The target, a SWIM-type domain-containing protein from a Thermoprotei archaeon: MEREACTTLSQISEDALRLALAKLRARFRGKSKAWLKRCAKRLKDVQRVDVDSWAVKGRPELGDRYPSYLVRVIDGRYRCSCHSPYRPYAAKRRRSVCSHVGSVVLYRLVKRLGGLGDA

The starting binder, a nanobody: QVQLQESGGGLVQAGGSLRLSCAASGHTFHLLVMGWFRQAPGKEREFVGAISPGGRPLSYADSVKDRFTISRDNAKNTVYLEMNNLKPEDTAVYYCAATFRPKRGVSSESSYRYWGQGTQVTVSS

In silico complex, binder last:
């Protein structure tokens, strides 16, 4: 049983996280440092559930109302279940990217930079 | 990872009732579309009904309409199939299924990613 690949991933994750956060910040230039910190805090809560979908565990201390959120990629765009289609006015809410989406983007960046492919 | 486990099956006389339960693991249950399927001996697995994450029934097979009711309790991570006025042709293994997105429609078994092992319902005349 080889466990060094898992240990190596956890040891590399700090450098990969730092670079991934820089890339995340560059991609979402209007987001605050607090938003970036929330994305990082959520990283452990991201789980891929399909080729184009991730579940993000909800955290009440981060303002979440639900136990989980579904983030999907549709036509190259991220969508999160926290942006309900039953909120038409919310579709105009400044193209805001929630930290659930940010955490999935961060997750994918960390996995890519860790050398094991996209999760 | 979603694991599903059915219970509540058994032997019942025609005209009787049964309530099946399906317990789901994990914290994502409230995001899932849930479906019930069944497979009678020698037949292909067929759709019974489906329910939205919010608890709205989405569809029922014509053969079970007005006799079967799908419901869910998101606090208990459980979906139910209440079966009334059972007939011998309802005899089958009943399967609980789940998906985050029913890409090929809610009645297609290929839309569902997660499956239970099934519970036997036998309706005697």
């Amino acid at each position: 049983m080889e466990r060094e690949a898992c240990t190596t991933l956890s040891q590399i994750s700090e450098d990969a996280l730092r670079l991934a956060l820089a890339k995340l910040r560059a991609r979402f230039r209007g987001k605050s440092k607090a938003w970036l910190k929330r994305c990082a805090k959520r990283l452990k809560d991201v789980q891929r559930v399909d080729v184009d979908s991730w579940a993000v565990k909800g955290r009440p201390e981060l303002g979440d109302r639900y136990p989980s959120y579904l983030v999907r990629v549709i036509d190259g765009r991220y969508r999160c279940s926290c942006h309900s289609p039953y909120r038409p006015y919310a579709a105009k809410r400044r193209r805001s990217v929630c930290s659930h989406v940010g955490s999935v983007v961060l997750y994918r960046l960390v996995k890519r930079l860790g050398g094991l492919g996209d999760a | 990872q979603v694991q599903l486990q059915e219970s509540g099956g058994g032997l019942v006389q025609a005209g009787g009732s049964l309530r099946l339960s399906c317990a789901a693991s994990g914290h994502t249950f409230h995001l899932l579309v849930m479906g019930w399927f069944r497979q009678a001996p020698g037949k292909e697995r067929e759709f019974v009904g489906a329910i939205s994450p919010g608890g709205r029934p989405l569809s029922y097979a014509d053969s079970v309409k007005d006799r079967f009711t799908i419901s869910r309790d998101n606090a208990k991570n459980t979906v139910y199939l209440e079966m009334n006025n059972l007939k011998p042709e309802d005899t089958a293994v009943y399967y609980c299924a789940a998906t985050f997105r029913p890409k090929r429609g809610v009645s297609s078994e290929s839309s569902y990613r997660y499956w239970g092992q099934g519970t036997q319902v036998t309706v005697s005349s």

The site is mostly a face of the target's strands, where hydrophobic Val49 and Leu70 lie among polar Ser68, acidic Asp50 and Asp52, and basic Lys57 and Arg72. The nanobody meets it with its CDR1 and CDR3 loops. Numbering runs sequentially along each chain and follows no antibody scheme.

Each round makes replacements in the incumbent, the best nanobody so far. Every structure and effect on binding here is computed, not measured.

## Round 1: position 54

What comes of histidine in place of Gly54, a CDR2 residue with no lasting target contact?

Predicted affinity is about the same, and the starting design remains the incumbent. Histidine finds no steady partner either, which probably explains the result.

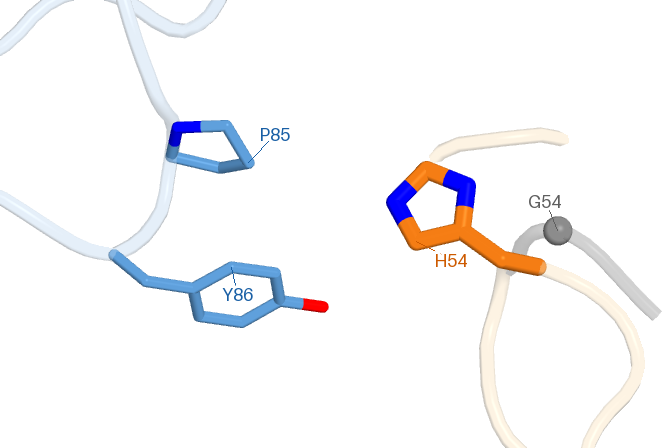
Histidine (orange) in place of Gly54 (gray), with target Pro85 and Tyr86 (blue). These views use one predicted model apiece and draw its polar contacts as dashes; the text goes by what most predictions agree on, which may be fewer bonds.

## Round 2: positions 27 and 28

In CDR1, His27 rests on target Lys57 and hydrogen-bonds to target Ser68, while Thr28 grazes target Ala55 and Ser68. What about asparagine in place of His27 and tryptophan in place of Thr28?

Predicted affinity rises, and both replacements are kept. Asn27 makes no stable contact, and binder Lys103 loses its salt bridge to target Asp50. Trp28, however, spreads across target Gln47, Ala55, Val56, Lys57 and Ser68, hydrogen-bonding to Gln47. Its broad ring plausibly outweighs the losses, though neither replacement is tested alone.

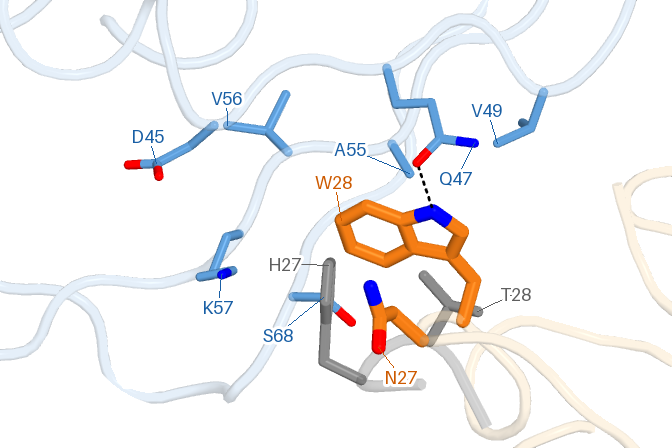
Asparagine in place of His27 and tryptophan in place of Thr28, with target Gln47, Ala55, Lys57 and Ser68.

## Round 3: positions 101, 103 and 113

In CDR3, Arg101 and Lys103 form salt bridges with target Asp52, and Arg113 with target Asp50. Arg101 also lies near the like-charged target Arg72. What happens with lysine in place of Arg101, serine in place of Lys103 and tyrosine in place of Arg113?

This is a far poorer predicted binder, so the incumbent stays. The variant cannot be placed reliably on the target. Removing two positive charges opposite the aspartates may be responsible, but the individual effects cannot be separated.

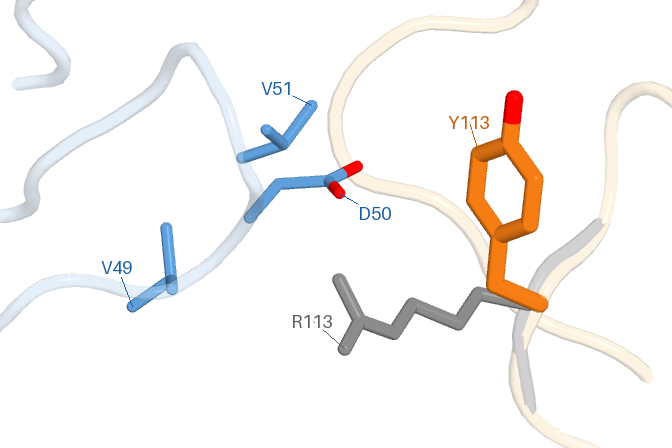
Tyrosine in place of Arg113, laid onto the incumbent's pose, with target Val49, Asp50 and Val51.

## Round 4: positions 54, 100 and 101

Gly54 has no steady partner, Phe100 lies against target Val49 and Leu70, and Arg101 pairs with target Asp52 near target Arg72. How does the design fare with asparagine in place of Gly54, tyrosine in place of Phe100 and histidine in place of Arg101?

It is a better predicted binder and becomes the incumbent. Asn54 hydrogen-bonds to the backbone of target Tyr86, Tyr100 keeps the hydrophobic contacts, and binder Leu31 now reaches target Ala55. His101 leans on target Arg72 and hydrogen-bonds to it. A mostly neutral histidine may relieve charge repulsion there, although the gain belongs to the three replacements together.

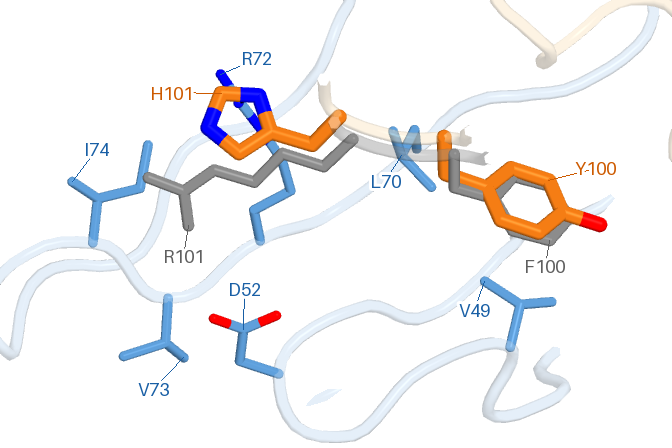
Tyrosine in place of Phe100 and histidine in place of Arg101, with target Val49, Asp52, Leu70 and Arg72.

## Round 5: positions 28 and 103

Trp28 covers target Gln47, Val49, Ala55, Val56, Lys57 and Ser68, and Lys103 pairs with target Asp52. What follows from tyrosine in place of Trp28 and glutamine in place of Lys103?

Predicted affinity falls, and neither is kept. Tyr28 retains the hydrogen bond to target Gln47 but loses target Val56, Lys57 and Ser68, while Gln103 has no lasting contact. The smaller ring, the missing salt bridge or both could be the cause, despite a new contact between binder His101 and target Ile74.

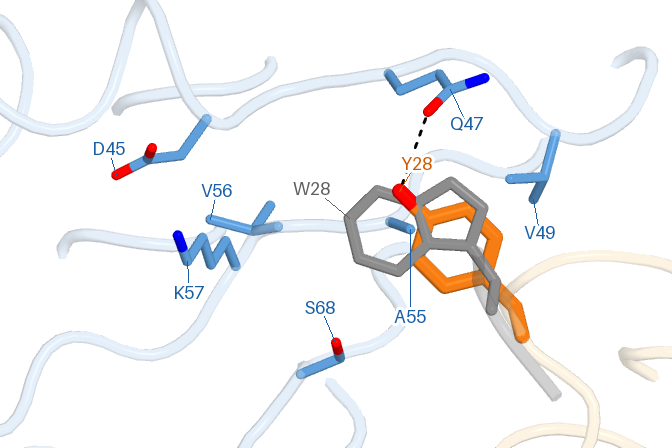
Tyrosine in place of Trp28, with target Gln47, Val49, Ala55 and Lys57.

## Round 6: position 113

Arg113 forms a salt bridge with target Asp50. What does isoleucine in place of Arg113 do?

Predicted affinity hardly moves, and the incumbent keeps its arginine. Isoleucine only brushes target Asp50, suggesting that this bridge adds little, as is common for ion pairs exposed to water.

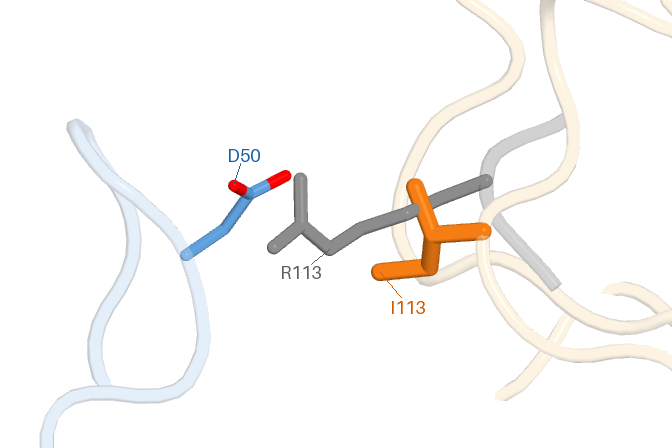
Isoleucine in place of Arg113, with target Asp50.

## Round 7: position 100

Tyr100 sits against target Val49 and Leu70. How does phenylalanine in place of Tyr100 compare?

The two are comparable predicted binders, so tyrosine stays. Phenylalanine touches the same pair, though binder Leu31 loses target Ala55. The hydroxyl appears dispensable, which points to the other replacements for the gain in round 4.

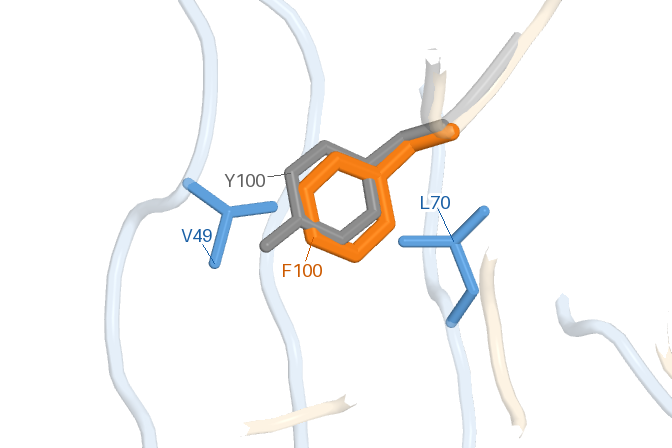
Phenylalanine in place of Tyr100, with target Val49 and Leu70.

## Round 8: position 31

Leu31 in CDR1 nestles against target Ala55, Ser68, Tyr69 and Leu70. What is the effect of threonine in place of Leu31?

Predicted affinity falls sharply, and leucine is retained. No dependable binding arrangement emerges. Threonine is shorter and more polar, so it probably cannot fill the largely nonpolar space that leucine occupies.

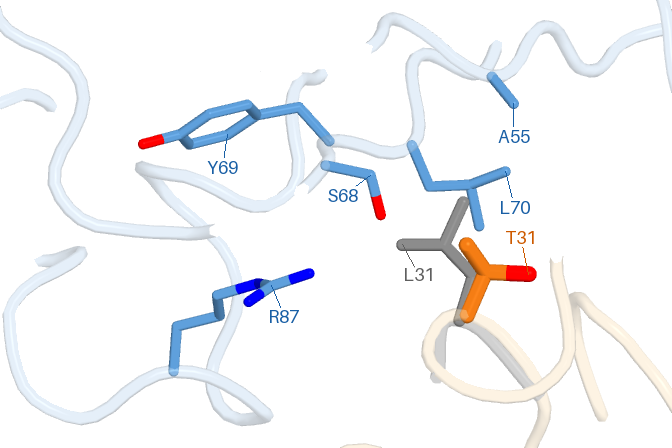
Threonine in place of Leu31, laid onto the incumbent's pose, with target Ala55, Ser68, Tyr69 and Leu70.

## Round 9: positions 54, 56 and 100

Asn54 hydrogen-bonds to the backbone of target Tyr86, Arg56 skims that same residue, and Tyr100 contacts target Val49 and Leu70. What about histidine in place of Asn54, leucine in place of Arg56 and serine in place of Tyr100?

The result is a much poorer predicted binder and is set aside. Its position on the target is uncertain. Losing the ring at 100 is a likely cause, since histidine at 54 is tolerated in round 1, but Leu56 may also contribute.

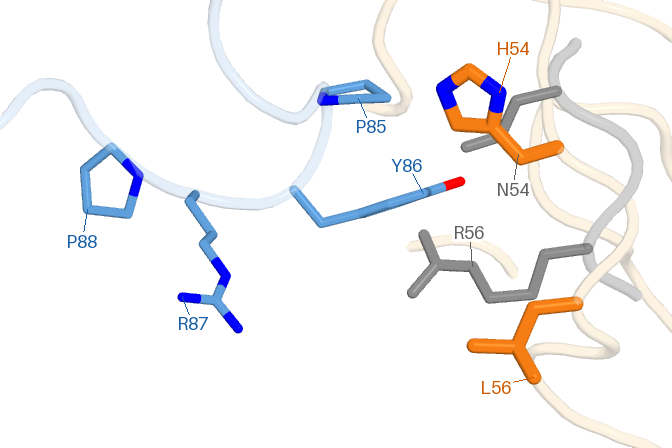
Histidine in place of Asn54 and leucine in place of Arg56, with target Pro85, Tyr86, Arg87 and Pro88.

## Round 10: position 54

What happens with leucine in place of Asn54, the residue hydrogen-bonded to target Tyr86?

Predicted affinity stays roughly level, leaving the incumbent unchanged. Leucine trades the hydrogen bond for contact with target Pro85, and binder Lys103 loses its bridge to target Asp52. These changes may cancel, or each may matter little.

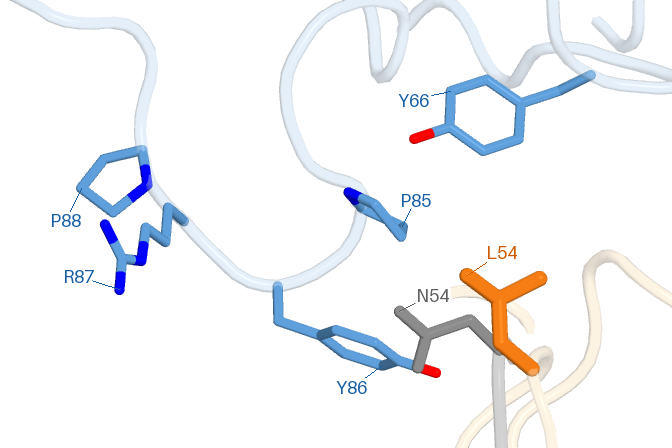
Leucine in place of Asn54, with target Tyr66, Pro85 and Tyr86.

## Round 11: position 52

Ser52 in CDR2 makes only glancing contact with target Tyr86. What comes of isoleucine in place of Ser52?

There is no clear change in predicted affinity, and serine stays. Isoleucine does settle against target Tyr86, but extra contact with this loop seems to be worth little.

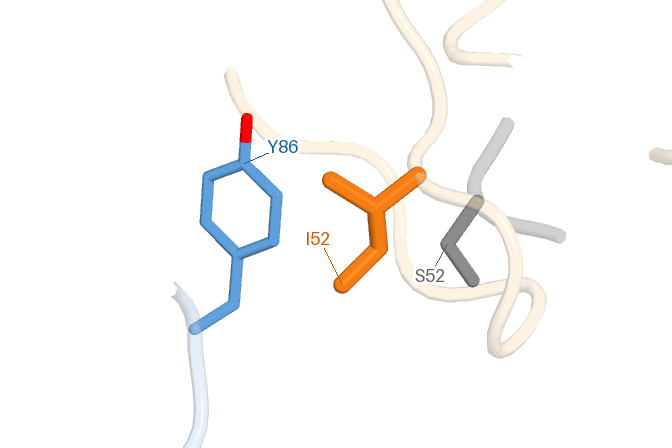
Isoleucine in place of Ser52, with target Tyr86.

## Round 12: position 30

His30 in CDR1 rests on target Pro67 and Ser68, hydrogen-bonding to the latter. How does aspartate in place of His30 fare?

Predicted affinity rises greatly, making this the incumbent. Asp30 keeps a hydrogen bond to target Ser68 and gives up the packing, so the contacts alone do not explain the gain. Its negative charge may suit a target rich in arginine and lysine.

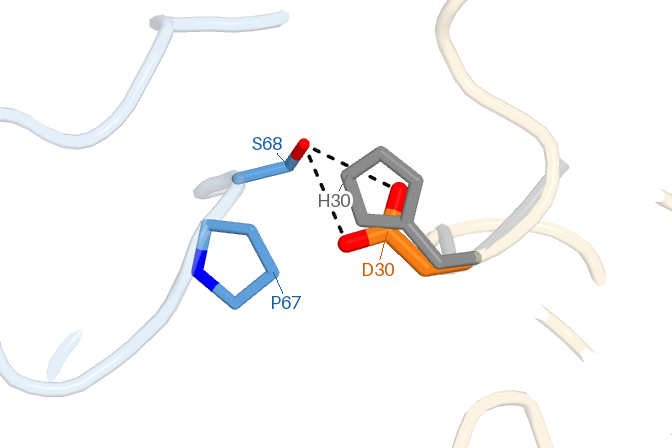
Aspartate in place of His30, with target Pro67 and Ser68.

## Round 13: position 30

Asp30 hydrogen-bonds to target Ser68. What does tyrosine in place of Asp30 do?

It yields a poorer predicted binder, and aspartate is kept. Tyrosine lies against target Pro67 but lacks both the hydrogen bond and the charge, either of which could account for the decline.

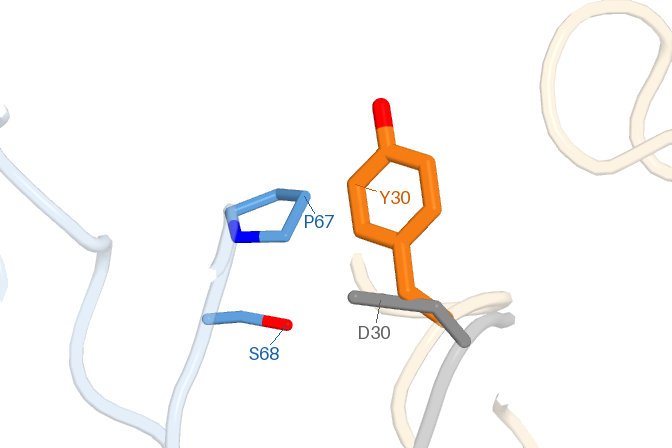
Tyrosine in place of Asp30, with target Pro67 and Ser68.

## Round 14: positions 28, 54 and 100

Trp28 spans the patch around target Gln47 and Ala55, Asn54 now only grazes target Tyr86, and Tyr100 meets target Val49 and Leu70. What follows from phenylalanine in place of Trp28 and serine in place of both Asn54 and Tyr100?

Predicted affinity falls steeply, and the incumbent stands. No trustworthy model of the complex results. Shrinking one aromatic side chain and removing another probably strips away much of the packing, though no single replacement can be blamed.

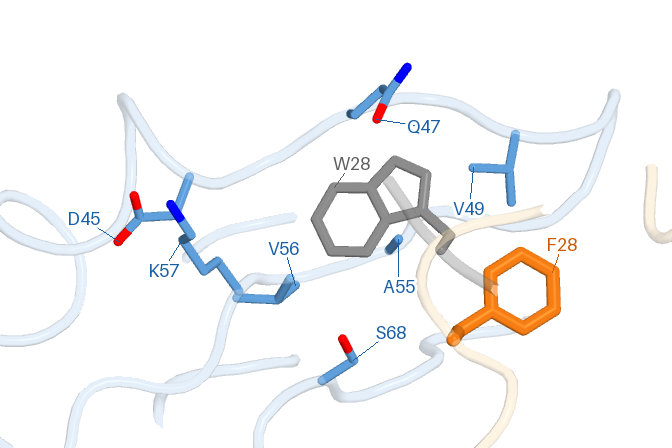
Phenylalanine in place of Trp28, with target Gln47, Val49, Ala55 and Lys57.

## Round 15: positions 28 and 100

Trp28 hydrogen-bonds to target Gln47 and covers the neighbouring strands, while Tyr100 touches target Val49 and Leu70. What about glutamate in place of Trp28 and asparagine in place of Tyr100?

The variant is a far poorer predicted binder and is dropped. Where it would sit is unclear. Two smaller, polar side chains are presumably ill suited to the hydrophobic surface that the rings cover.

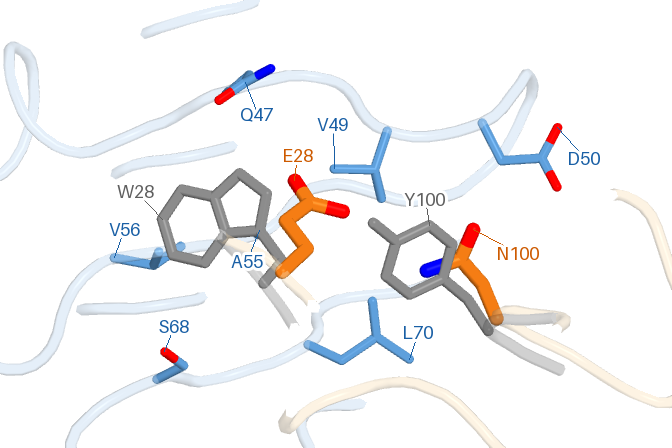
Glutamate in place of Trp28 and asparagine in place of Tyr100, laid onto the incumbent's pose, with target Gln47, Val49, Ala55 and Leu70.

## The resulting design

The best design overall is the incumbent from round 12: QVQLQESGGGLVQAGGSLRLSCAASGNWFDLLVMGWFRQAPGKEREFVGAISPNGRPLSYADSVKDRFTISRDNAKNTVYLEMNNLKPEDTAVYYCAATYHPKRGVSSESSYRYWGQGTQVTVSS

It differs from the start by Asn27, Trp28, Asp30, Asn54, Tyr100 and His101. It is a far better predicted binder, with an interface modelled at moderate confidence.

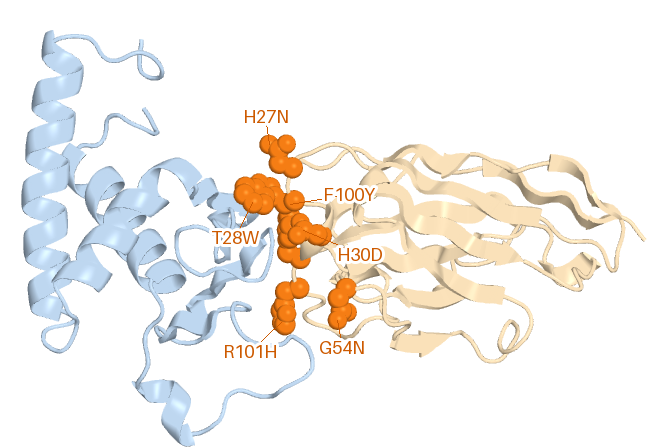
The final complex, with the target pale blue, the binder pale orange and side chains that differ from the start as orange spheres.

## What does this target want from a binder?

The predictions favor hydrophobic cover over target Val49, Ala55 and Leu70. In the binder, that means leucine at 31, where the evidence is most direct, tryptophan at 28, and either tyrosine or phenylalanine at 100. The case for both rings rests on combined replacements. Around this core, the predictions favor aspartate at 30 beside target Ser68 and, less certainly, histidine at 101 facing target Arg72.

Binder positions 52, 54 and 113 tolerate the single replacements tried, without predicted gain. The changes to avoid are a short polar residue at 31, tyrosine instead of aspartate at 30, smaller side chains at 28 or 100, and replacing several of CDR3's salt-bridging residues at once.